Target, a MoaD/ThiS family protein from unclassified Okeania: MAIKVNYFAQIKQVVGGIDSETIQLETPCSVKQLVNKLVENHGDSLQNLLLDSSGNLRSTILLVIGDAQIPWNSPVEIKEGDEISLLSPLAGG

Starting antibody Fv (chains H: and L:, each numbered sequentially; target residues have no prefix): VH: EVQLVESGGGLVQPGGSLRLSCAASGFTLNNTFMNWVRQAPGKGLEWVGFILILSKSHTTEYSTSVKGRFTISRDNSKNTLYLQMNSLRAEDTAVYYCARDDLEEYEAFWGQGTLVTVSS VL: DIQMTQSPSSLSASVGDRVTITCRASSSVDLVHWYQQKPGKAPKLLIYDTSNLYSGVPSRFSGSGSGTDYTLTISSLQPEDFATYYCQQFDGTSYTFGQGTKLEIK

A model of the two together, with the target as the first chain:
């Protein structure tokens, strides 16, 4: 099953400047599982940008699935055809 | 060259409505992160809301001071962002800026603002 | 919402002075951004993510801090630095600006 991850701003830079990536999943996964897989694939630069020292998503990272902002601890299951967007906004304008 | 031009400001009575426009040039609104920020005369900056515009969807958030009264939308064919303001109050009197977070170059672009005056 | 309180509210200083402006958050935040605004102009980003100089910003500007306490420093004040300065945070759903610090040259 496939999902699409879109990268913006600083996050795009640390993943090598790519706009998006297709992620293959064997089964639906949690937000935490997806983020950890992305960190595994892209290494420490992405880990440092996305996660705090406790391994939780930093509060400044905007995570969106479809048209809804999704909290880190959400029970939402990520599944076939989902489009996920990640950004670290510079500023409110 | 990136430019943002706000328009649609003016005098409106309390309880009234007004729609602001932010015409963008030098980029397309698709896959952008846009903000509205306001500044009351002689006062500081106040964030109003954002829109993340995606290929098939968007997501918005609003400050508590405007949530339920203001709506951010766009028309991609006109490359224009909108702020619909309803149930206006005197405290909404401000210069309204639109601003773009440059998702490619870590750059923020601001318009020059449009004045909204809410007064009897 | 998280409140951002700047100190001082206004400040007079001379060219060449070292100037420090502080910003305190009502609860712990991850990052703070700093803006400069001159009269009649839109704000300009100076420092993003607490300590990173924005493109084209002179190296006399620097930022630091963590948790609830953040600072903007101008190491040697220049005449063009006369402006109002704002800090800003993002908490995942909303942005909050500080009330501003007006910097005047003696």
């Amino acid at each position: 099953m496939a999902i699409k991850v879109n990268y913006f701003a600083q996050i795009k830079q640390v993943v090598g400047g790519i706009d998006s990536e297709t992620i293959q999943l064997e089964t639906p996964c949690s937000v935490k599982q997806l983020v950890n897989k992305l960190v595994e694939n892209h290494g420490d630069s992405l880990q440092n940008l996305l996660l705090d020292s406790s391994g939780n998503l930093r509060s400044t990272i905007l995570l969106v699935i479809g048209d809804a902002q999704i909290p880190w601890n959400s029970p939402v299951e990520i599944k076939e055809g989902d489009e996920i967007s990640l950004l670290s906004p510079l500023a409110g304008g | 060259e990136v430019q943002l031009v706000e328009s649609g400001g003016g005098l409106v009575q309390p309880g009234g409505s007004l729609r602001l426009s932010c015409a963008a040039s030098g980029f397309t609104l698709n896959n952008t992160f846009m903000n509205w920020v306001r500044q009351a005369p002689g006062k500081g900056l106040e964030w109003v809301g954002f829109i993340l515009i995606l290929s098939k969807s968007h997501t918005t958030e609003y400050s508590t001071s405007v949530k339920g009264r203001f709506t951010i939308s766009r028309d991609n064919s006109k490359n224009t962002l909108y702020l619909q303001m309803n149930s206006l109050r005197a405290e909404d009197t401000a210069v309204y800026y639109c601003a773009r977070d440059d998702l490619e170059e870590y750059e923020a672009f601001w318009g020059q603002g449009t004045l909204v005056t809410v007064s009897s | 919402d998280i409140q951002m309180t700047q100190s001082p509210s206004s400040l007079s200083a001379s060219v060449g002075d070292r100037v420090t402006i502080t910003c305190r958050a009502s609860s712990s935040v991850d990052l703070v951004h700093w803006y400069q605004q001159k009269p009649g102009k839109a704000p300009k980003l100076l420092i993003y993510d607490t300590s990173n100089l924005y493109s084209g910003v002179p190296s006399r500007f620097s930022g630091s801090g963590s948790g609830t306490d953040y600072t903007l420093t101008i190491s040697s004040l220049q005449p063009e630095d006369f402006a109002t300065y704002y800090c800003q945070q993002f908490d995942g759903t909303s942005y909050t600006f500080g009330q501003g610090t007006k910097l005047e040259i003696k």

The structures here are computed rather than measured, so every effect on binding is a prediction.

## Trial 1

L:Asp30 hydrogen-bonds to Ser59, H:Ser55 grazes Glu83, and H:Thr32 has no lasting contact. What does H:T32S/H:S55D/L:D30E do?

Prediction: Computed binding goes up, and this becomes the working design. L:Glu30 trades Ser59 for a salt bridge with Arg58 and contact with Thr60, despite the nearby Asp52. Its longer reach may help, though the heavy-chain edits, both off the target, could contribute.

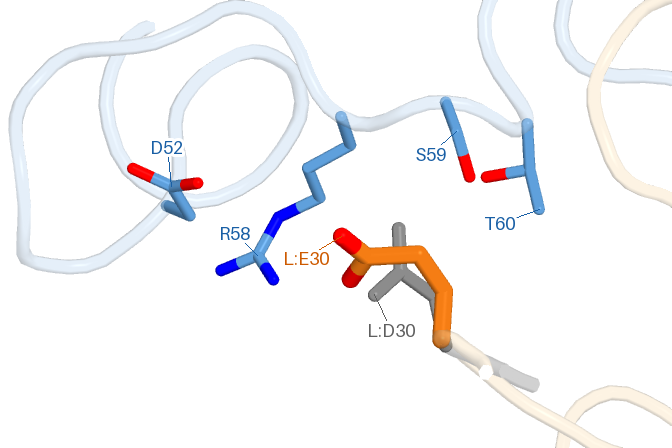
L:D30E near Asp52, Arg58, Ser59 and Thr60, with the old side chain gray, the new one orange and target residues blue. These views use one predicted model apiece and draw its polar contacts as dashes; the text follows the consensus of the predictions, so the two can differ.

## Trial 2

H:Phe33 rests against Pro89, and H:Ser57 against Asp67. How does H:F33W/H:S57N fare?

Prediction: It scores below the working design. H:Trp33 adds Leu62 and Leu87, and H:Asn57 adds Gly66, so the contacts do not explain the decline.

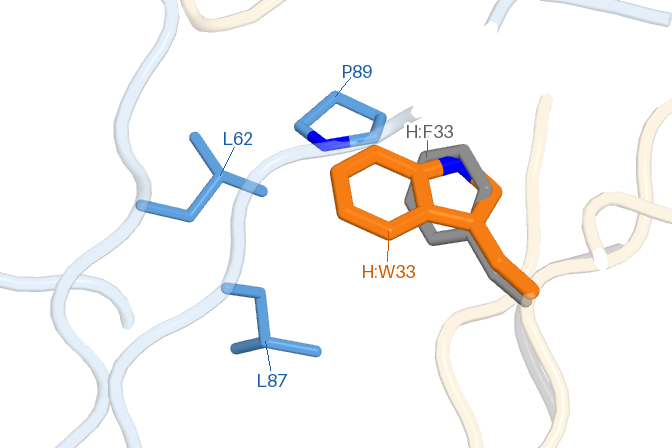
H:F33W beside Leu62, Leu87 and Pro89.

## Trial 3

H:Phe33 meets Pro89, L:Glu30 pairs with Arg58, and the L:Gly92 backbone hydrogen-bonds to Ser59 and Gln69. What follows from H:F33Y/L:E30Q/L:G92F?

Prediction: Predicted binding is greatly reduced, and the complex cannot be modeled reliably. Glutamine cannot keep the salt bridge, and a ring replacing glycine may crowd the closely paired backbones.

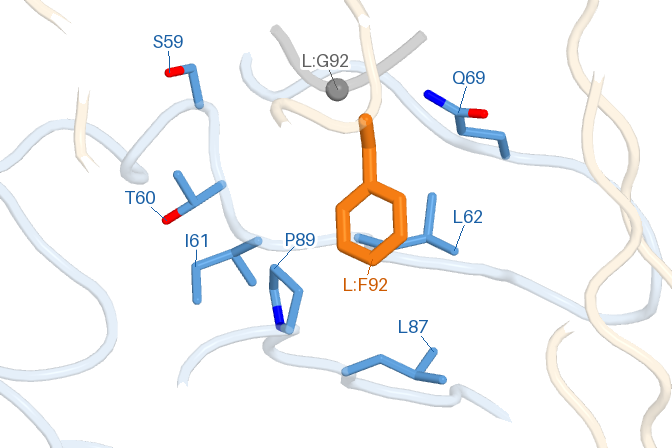
L:G92F with Ser59, Thr60, Leu62 and Gln69.

## Trial 4

H:Phe50 brushes Gln69, H:Ala99 touches Gly93, and L:Glu30 pairs with Arg58. What about H:F50L/H:A99F/L:E30Q?

Prediction: Computed binding goes down sharply, leaving the binder's placement uncertain. Bulk beside the target's C terminus and the lost charge are both plausible causes.

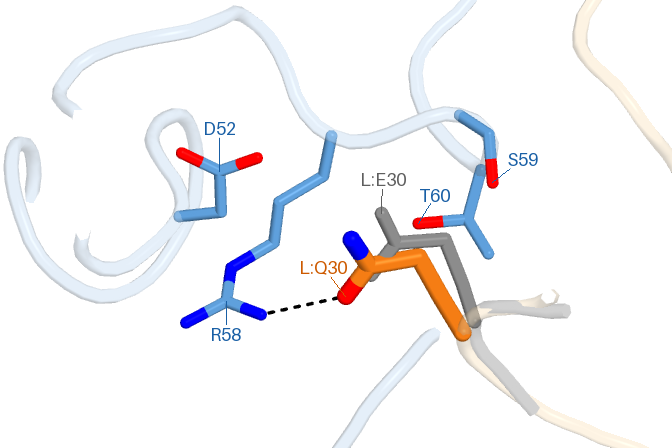
L:E30Q near Asp52, Arg58 and Thr60.

## Trial 5

H:Asp101 hydrogen-bonds to the Leu90 and Ala91 backbone, L:Phe90 covers Thr60, Leu62 and Pro89, and L:Thr93 grazes Gln69. How does H:D101H/L:F90L/L:T93L compare?

Prediction: It scores far below the working design, with no dependable structure. Histidine probably cannot replace a carboxylate that accepts backbone hydrogen bonds, and leucine offers less surface than phenylalanine.

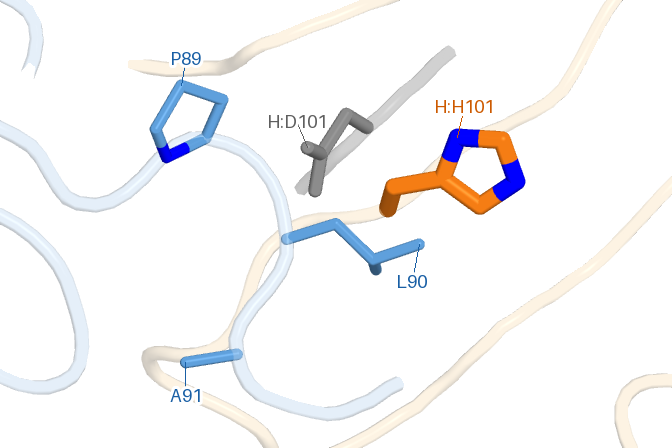
H:D101H beside Pro89, Leu90 and Ala91.

## Trial 6

H:Ser57 lies against Asp67, while L:Thr93 just reaches Gln69. What happens with H:S57K/L:T93R?

Prediction: Predicted binding is essentially unchanged, and the working design stays. H:Lys57 touches Gly66 and Asp67, and L:Arg93 only skims Gln69. Neither charge forms a salt bridge, which may be why little changes.

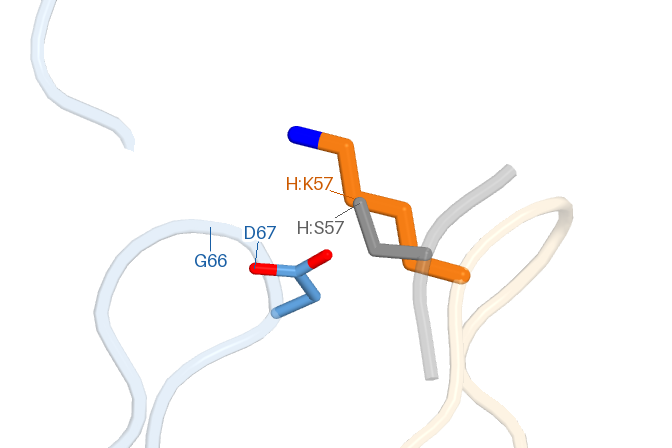
H:S57K beside Gly66 and Asp67.

## Trial 7

L:Leu31 contacts Thr60, and L:Tyr95 lies against Ala91 and Gly92. What does L:L31K/L:Y95A do?

Prediction: Predicted binding is improved, and both edits carry forward. L:Lys31 keeps Thr60, while L:Ala95 hardly reaches Gly92. H:Phe33 gains Gly92, H:Asn35 shifts to Gly93, and H:Leu54 gains Leu87. Removing the ring may let the target's tail settle differently.

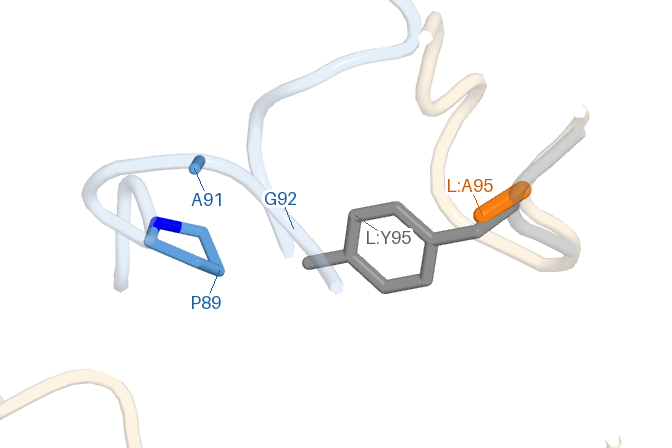
L:Y95A near Pro89, Ala91 and Gly92.

## Trial 8

H:Phe33 contacts Pro89 and Gly92, the H:His58 backbone hydrogen-bonds to Asp67, and L:Lys31 meets Thr60. How does H:F33L/H:H58E/L:K31G fare?

Prediction: Computed binding goes down steeply. H:Leu33 keeps Pro89, but H:Glu58 loses the hydrogen bond, and both L:Gly31 and L:Glu30 lose Thr60. Thinner packing there and an acid near Asp67 may both hurt.

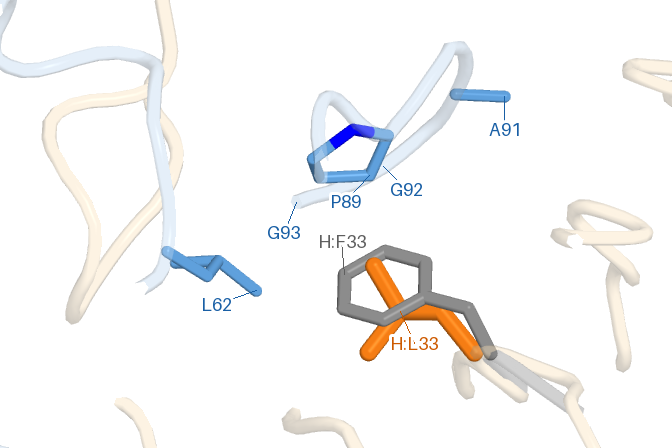
H:F33L with Pro89, Gly92 and Gly93.

## Trial 9

H:Ser57 hydrogen-bonds to Asp67, while H:Tyr106 lies against Ala9, Gln10 and Leu90 and hydrogen-bonds to Gln10. What follows from H:S57P/H:Y106N?

Prediction: The variant scores far below the working design. H:Asn106 retains only Leu90, apparently too short to span the patch. H:Pro57 touches Gly66 and Asp67 but may distort its loop, since H:His58 also loses its hydrogen bond.

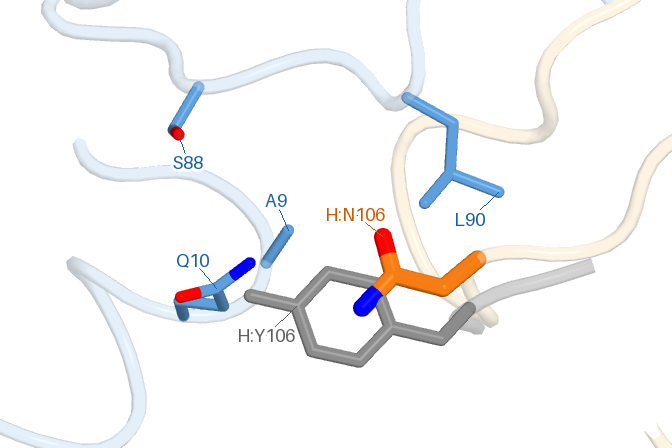
H:Y106N beside Ala9, Gln10 and Leu90.

## Trial 10

H:Leu54 nestles among Phe8, Val64 and Leu87, H:Tyr106 hydrogen-bonds to Gln10, and L:Asp91 brushes Ser59. What about H:L54Y/H:Y106F/L:D91P?

Prediction: Predicted binding is greatly reduced, and no reliable arrangement emerges. Tyrosine may overfill the hydrophobic patch, phenylalanine lacks a hydroxyl, and proline may bend the loop beside Ser59.

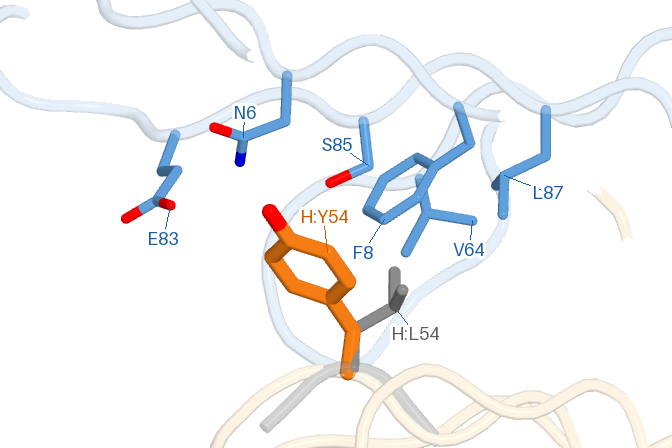
H:L54Y laid onto the earlier design's pose, near Phe8, Val64 and Leu87.

## Trial 11

H:Phe50 grazes Gln69, while H:Ser57 and H:Tyr106 hydrogen-bond to Asp67 and Gln10, respectively. How does H:F50T/H:S57Y/H:Y106H compare?

Prediction: Computed binding goes down by a wide margin. H:Thr50 is off the target, H:Tyr57 touches Gly66 and Asp67, and H:His106 meets Ala9, Pro89 and Leu90. As in trial 9, losing hydrogen bonds to Gln10 and Asp67 probably matters.

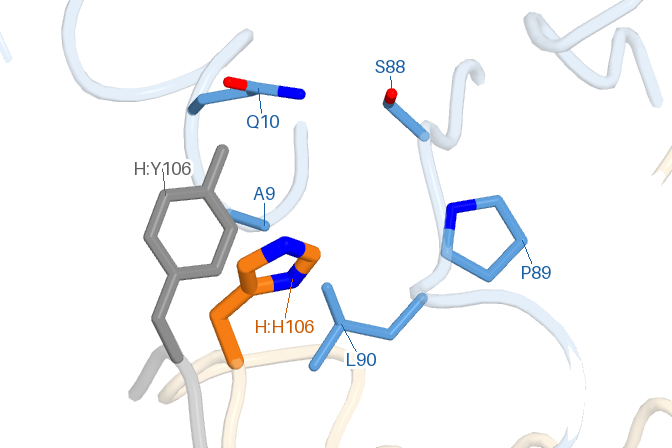
H:Y106H with Ala9, Gln10, Pro89 and Leu90.

## Trial 12

H:Leu54 covers Phe8, Val64 and Leu87, while H:Phe50 skims Gln69 and L:Asp91 skims Ser59. What does H:F50G/H:L54N/L:D91Y do?

Prediction: It scores far below the working design, and its contacts are uncertain. Polar asparagine likely suits the hydrophobic patch poorly, though the other edits may share the blame.

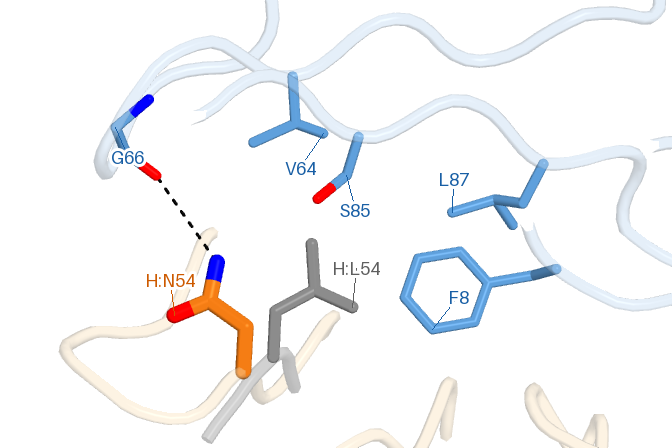
H:L54N near Phe8, Val64 and Leu87.

## Trial 13

H:Tyr106 spans Ala9, Gln10 and Leu90, and L:Phe90 contacts Leu62, Pro89 and Gly92. What happens with H:Y106I/L:F90Y?

Prediction: Predicted binding is strongly reduced. H:Ile106 loses Leu90 and the Gln10 hydrogen bonds, while L:Tyr90 meets only Thr60. Both edits may loosen the hold on the tail.

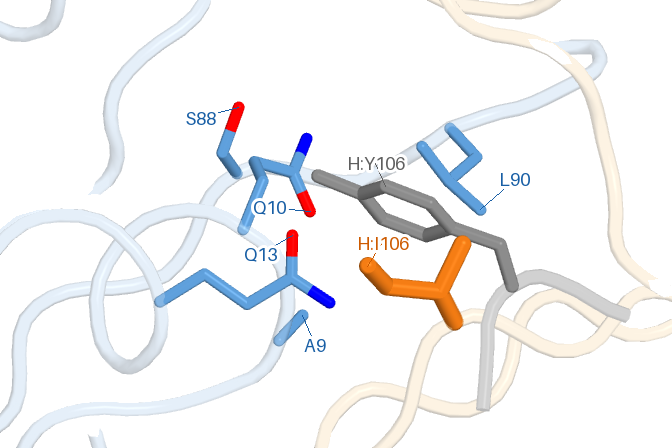
H:Y106I beside Ala9, Gln10 and Leu90.

## Trial 14

H:Phe33 touches Pro89 and Gly92, and H:Leu54 touches Phe8, Val64 and Leu87. How does H:F33L/H:L54S fare?

Prediction: Computed binding goes down sharply. H:Leu33 keeps only Pro89, H:Ser54 makes no lasting contact, and its loop loses hydrogen bonds to Asp67. Uncovering the hydrophobic patch is a likely cost, though that edit is not tested alone.

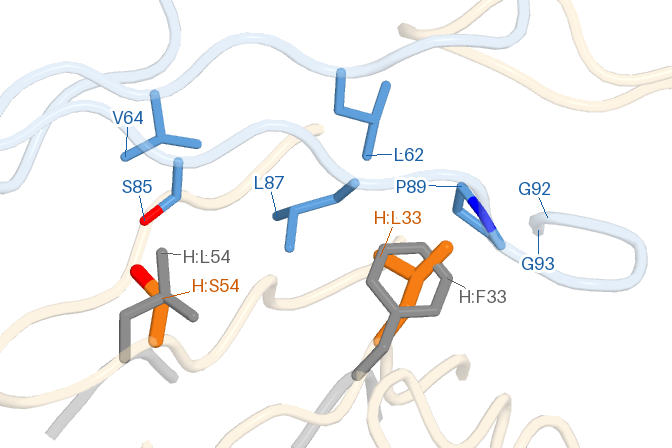
H:F33L/H:L54S with Val64, Leu87, Pro89 and Gly92.

## Trial 15

H:Phe33 meets Pro89 and Gly92, H:Ala108 grazes Leu90, and L:Gln88 brushes Ala91 through Gly93. What follows from H:F33D/H:A108M/L:Q88W?

Prediction: The variant scores far below the working design and cannot be placed with confidence. A charge beside Pro89 and added bulk around the tail could each interfere.

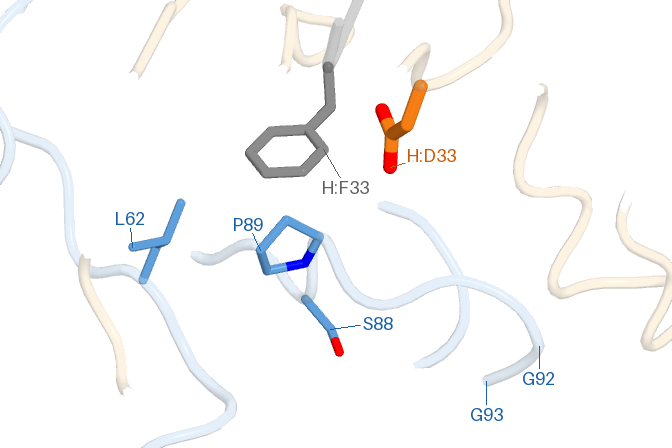
H:F33D near Leu62, Pro89 and Gly92.

## Trial 16

H:Phe33 contacts Pro89 and Gly92, H:Asn35 touches Gly93, and L:Lys31 meets Thr60. What about H:F33G/H:N35S/L:K31T?

Prediction: Computed binding goes up, making this the working design. H:Gly33 loses contact and L:Thr31 only grazes Thr60, but H:Ser35 hydrogen-bonds to the Ala91 and Gly92 backbone. H:Trp47 and H:Phe50 also engage Ala91. The smaller residues may give the tail room to find partners that offset the missing ring.

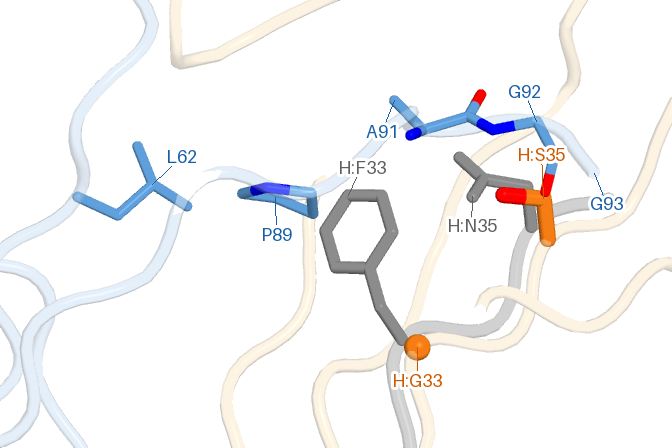
H:N35S/H:F33G with Pro89, Ala91, Gly92 and Gly93.

## Trial 17

H:Gly33 is off the target, and H:Ala108 now touches Gly93. How does H:G33F/H:A108K compare?

Prediction: Predicted binding is improved, and both edits are kept. H:Phe33 regains Pro89 and Gly92, and H:Leu52 and H:Leu54 regain Leu87, although H:Ser35 loses its hydrogen bonds. H:Lys108 only brushes the tail. Restored hydrophobic packing may explain the gain, but the lysine's share is unknown.

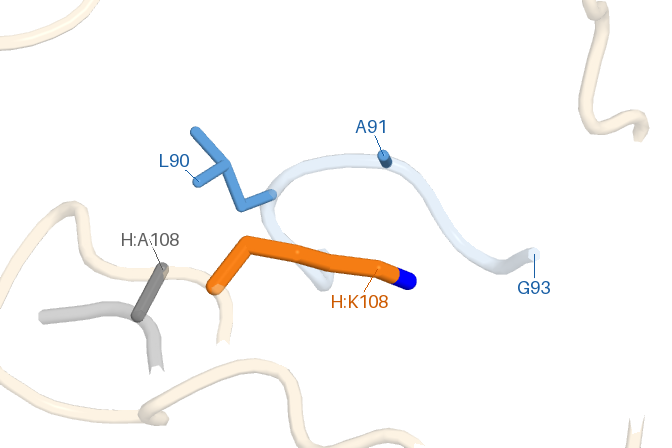
H:A108K beside Leu90, Ala91 and Gly93.

## The resulting design

Trial 17 gives the best design, with predicted binding greatly improved over the start. It carries H:T32S/H:N35S/H:S55D/H:A108K/L:D30E/L:L31T/L:Y95A.

Final sequence: VH: EVQLVESGGGLVQPGGSLRLSCAASGFTLNNSFMSWVRQAPGKGLEWVGFILILDKSHTTEYSTSVKGRFTISRDNSKNTLYLQMNSLRAEDTAVYYCARDDLEEYEKFWGQGTLVTVSS VL: DIQMTQSPSSLSASVGDRVTITCRASSSVETVHWYQQKPGKAPKLLIYDTSNLYSGVPSRFSGSGSGTDYTLTISSLQPEDFATYYCQQFDGTSATFGQGTKLEIK

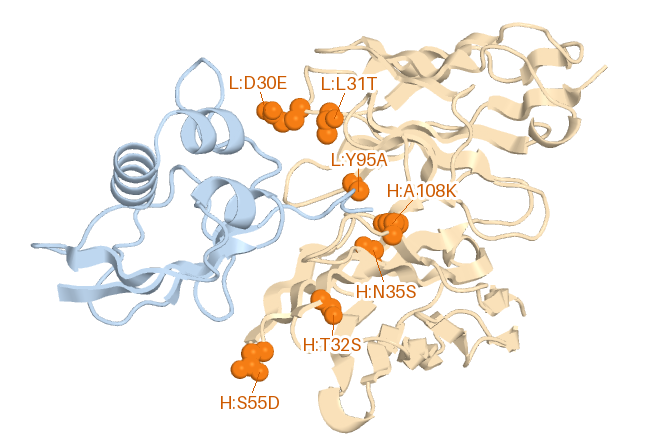
The final complex, with the target pale blue, the binder pale orange and side chains that differ from the start as orange spheres.

## What this target wants

The predictions favor enclosing the target's tail, Pro89 through Gly93, without crowding it. H:Asp101 supplies a carboxylate for its backbone, L:Phe90 covers Pro89, and H:Tyr106 links Leu90 to Gln10. Phenylalanine also suits H:33, although glycine is tolerated there alongside H:Ser35 and L:Thr31. Small residues at H:35 and L:95 accompany gains.

Away from the tail, the models favor leucine at H:54 against Phe8, Val64 and Leu87, glutamate at L:30 to reach Arg58, and glycine at L:92 beside the Ser59 backbone.

They disfavor polar replacements for H:Leu54, substitutions at H:Asp101, H:Tyr106 or L:Phe90, a neutral glutamine at L:30, and large rings at H:99, L:88 or L:92. Because every trial combines edits, each of these preferences remains an inference.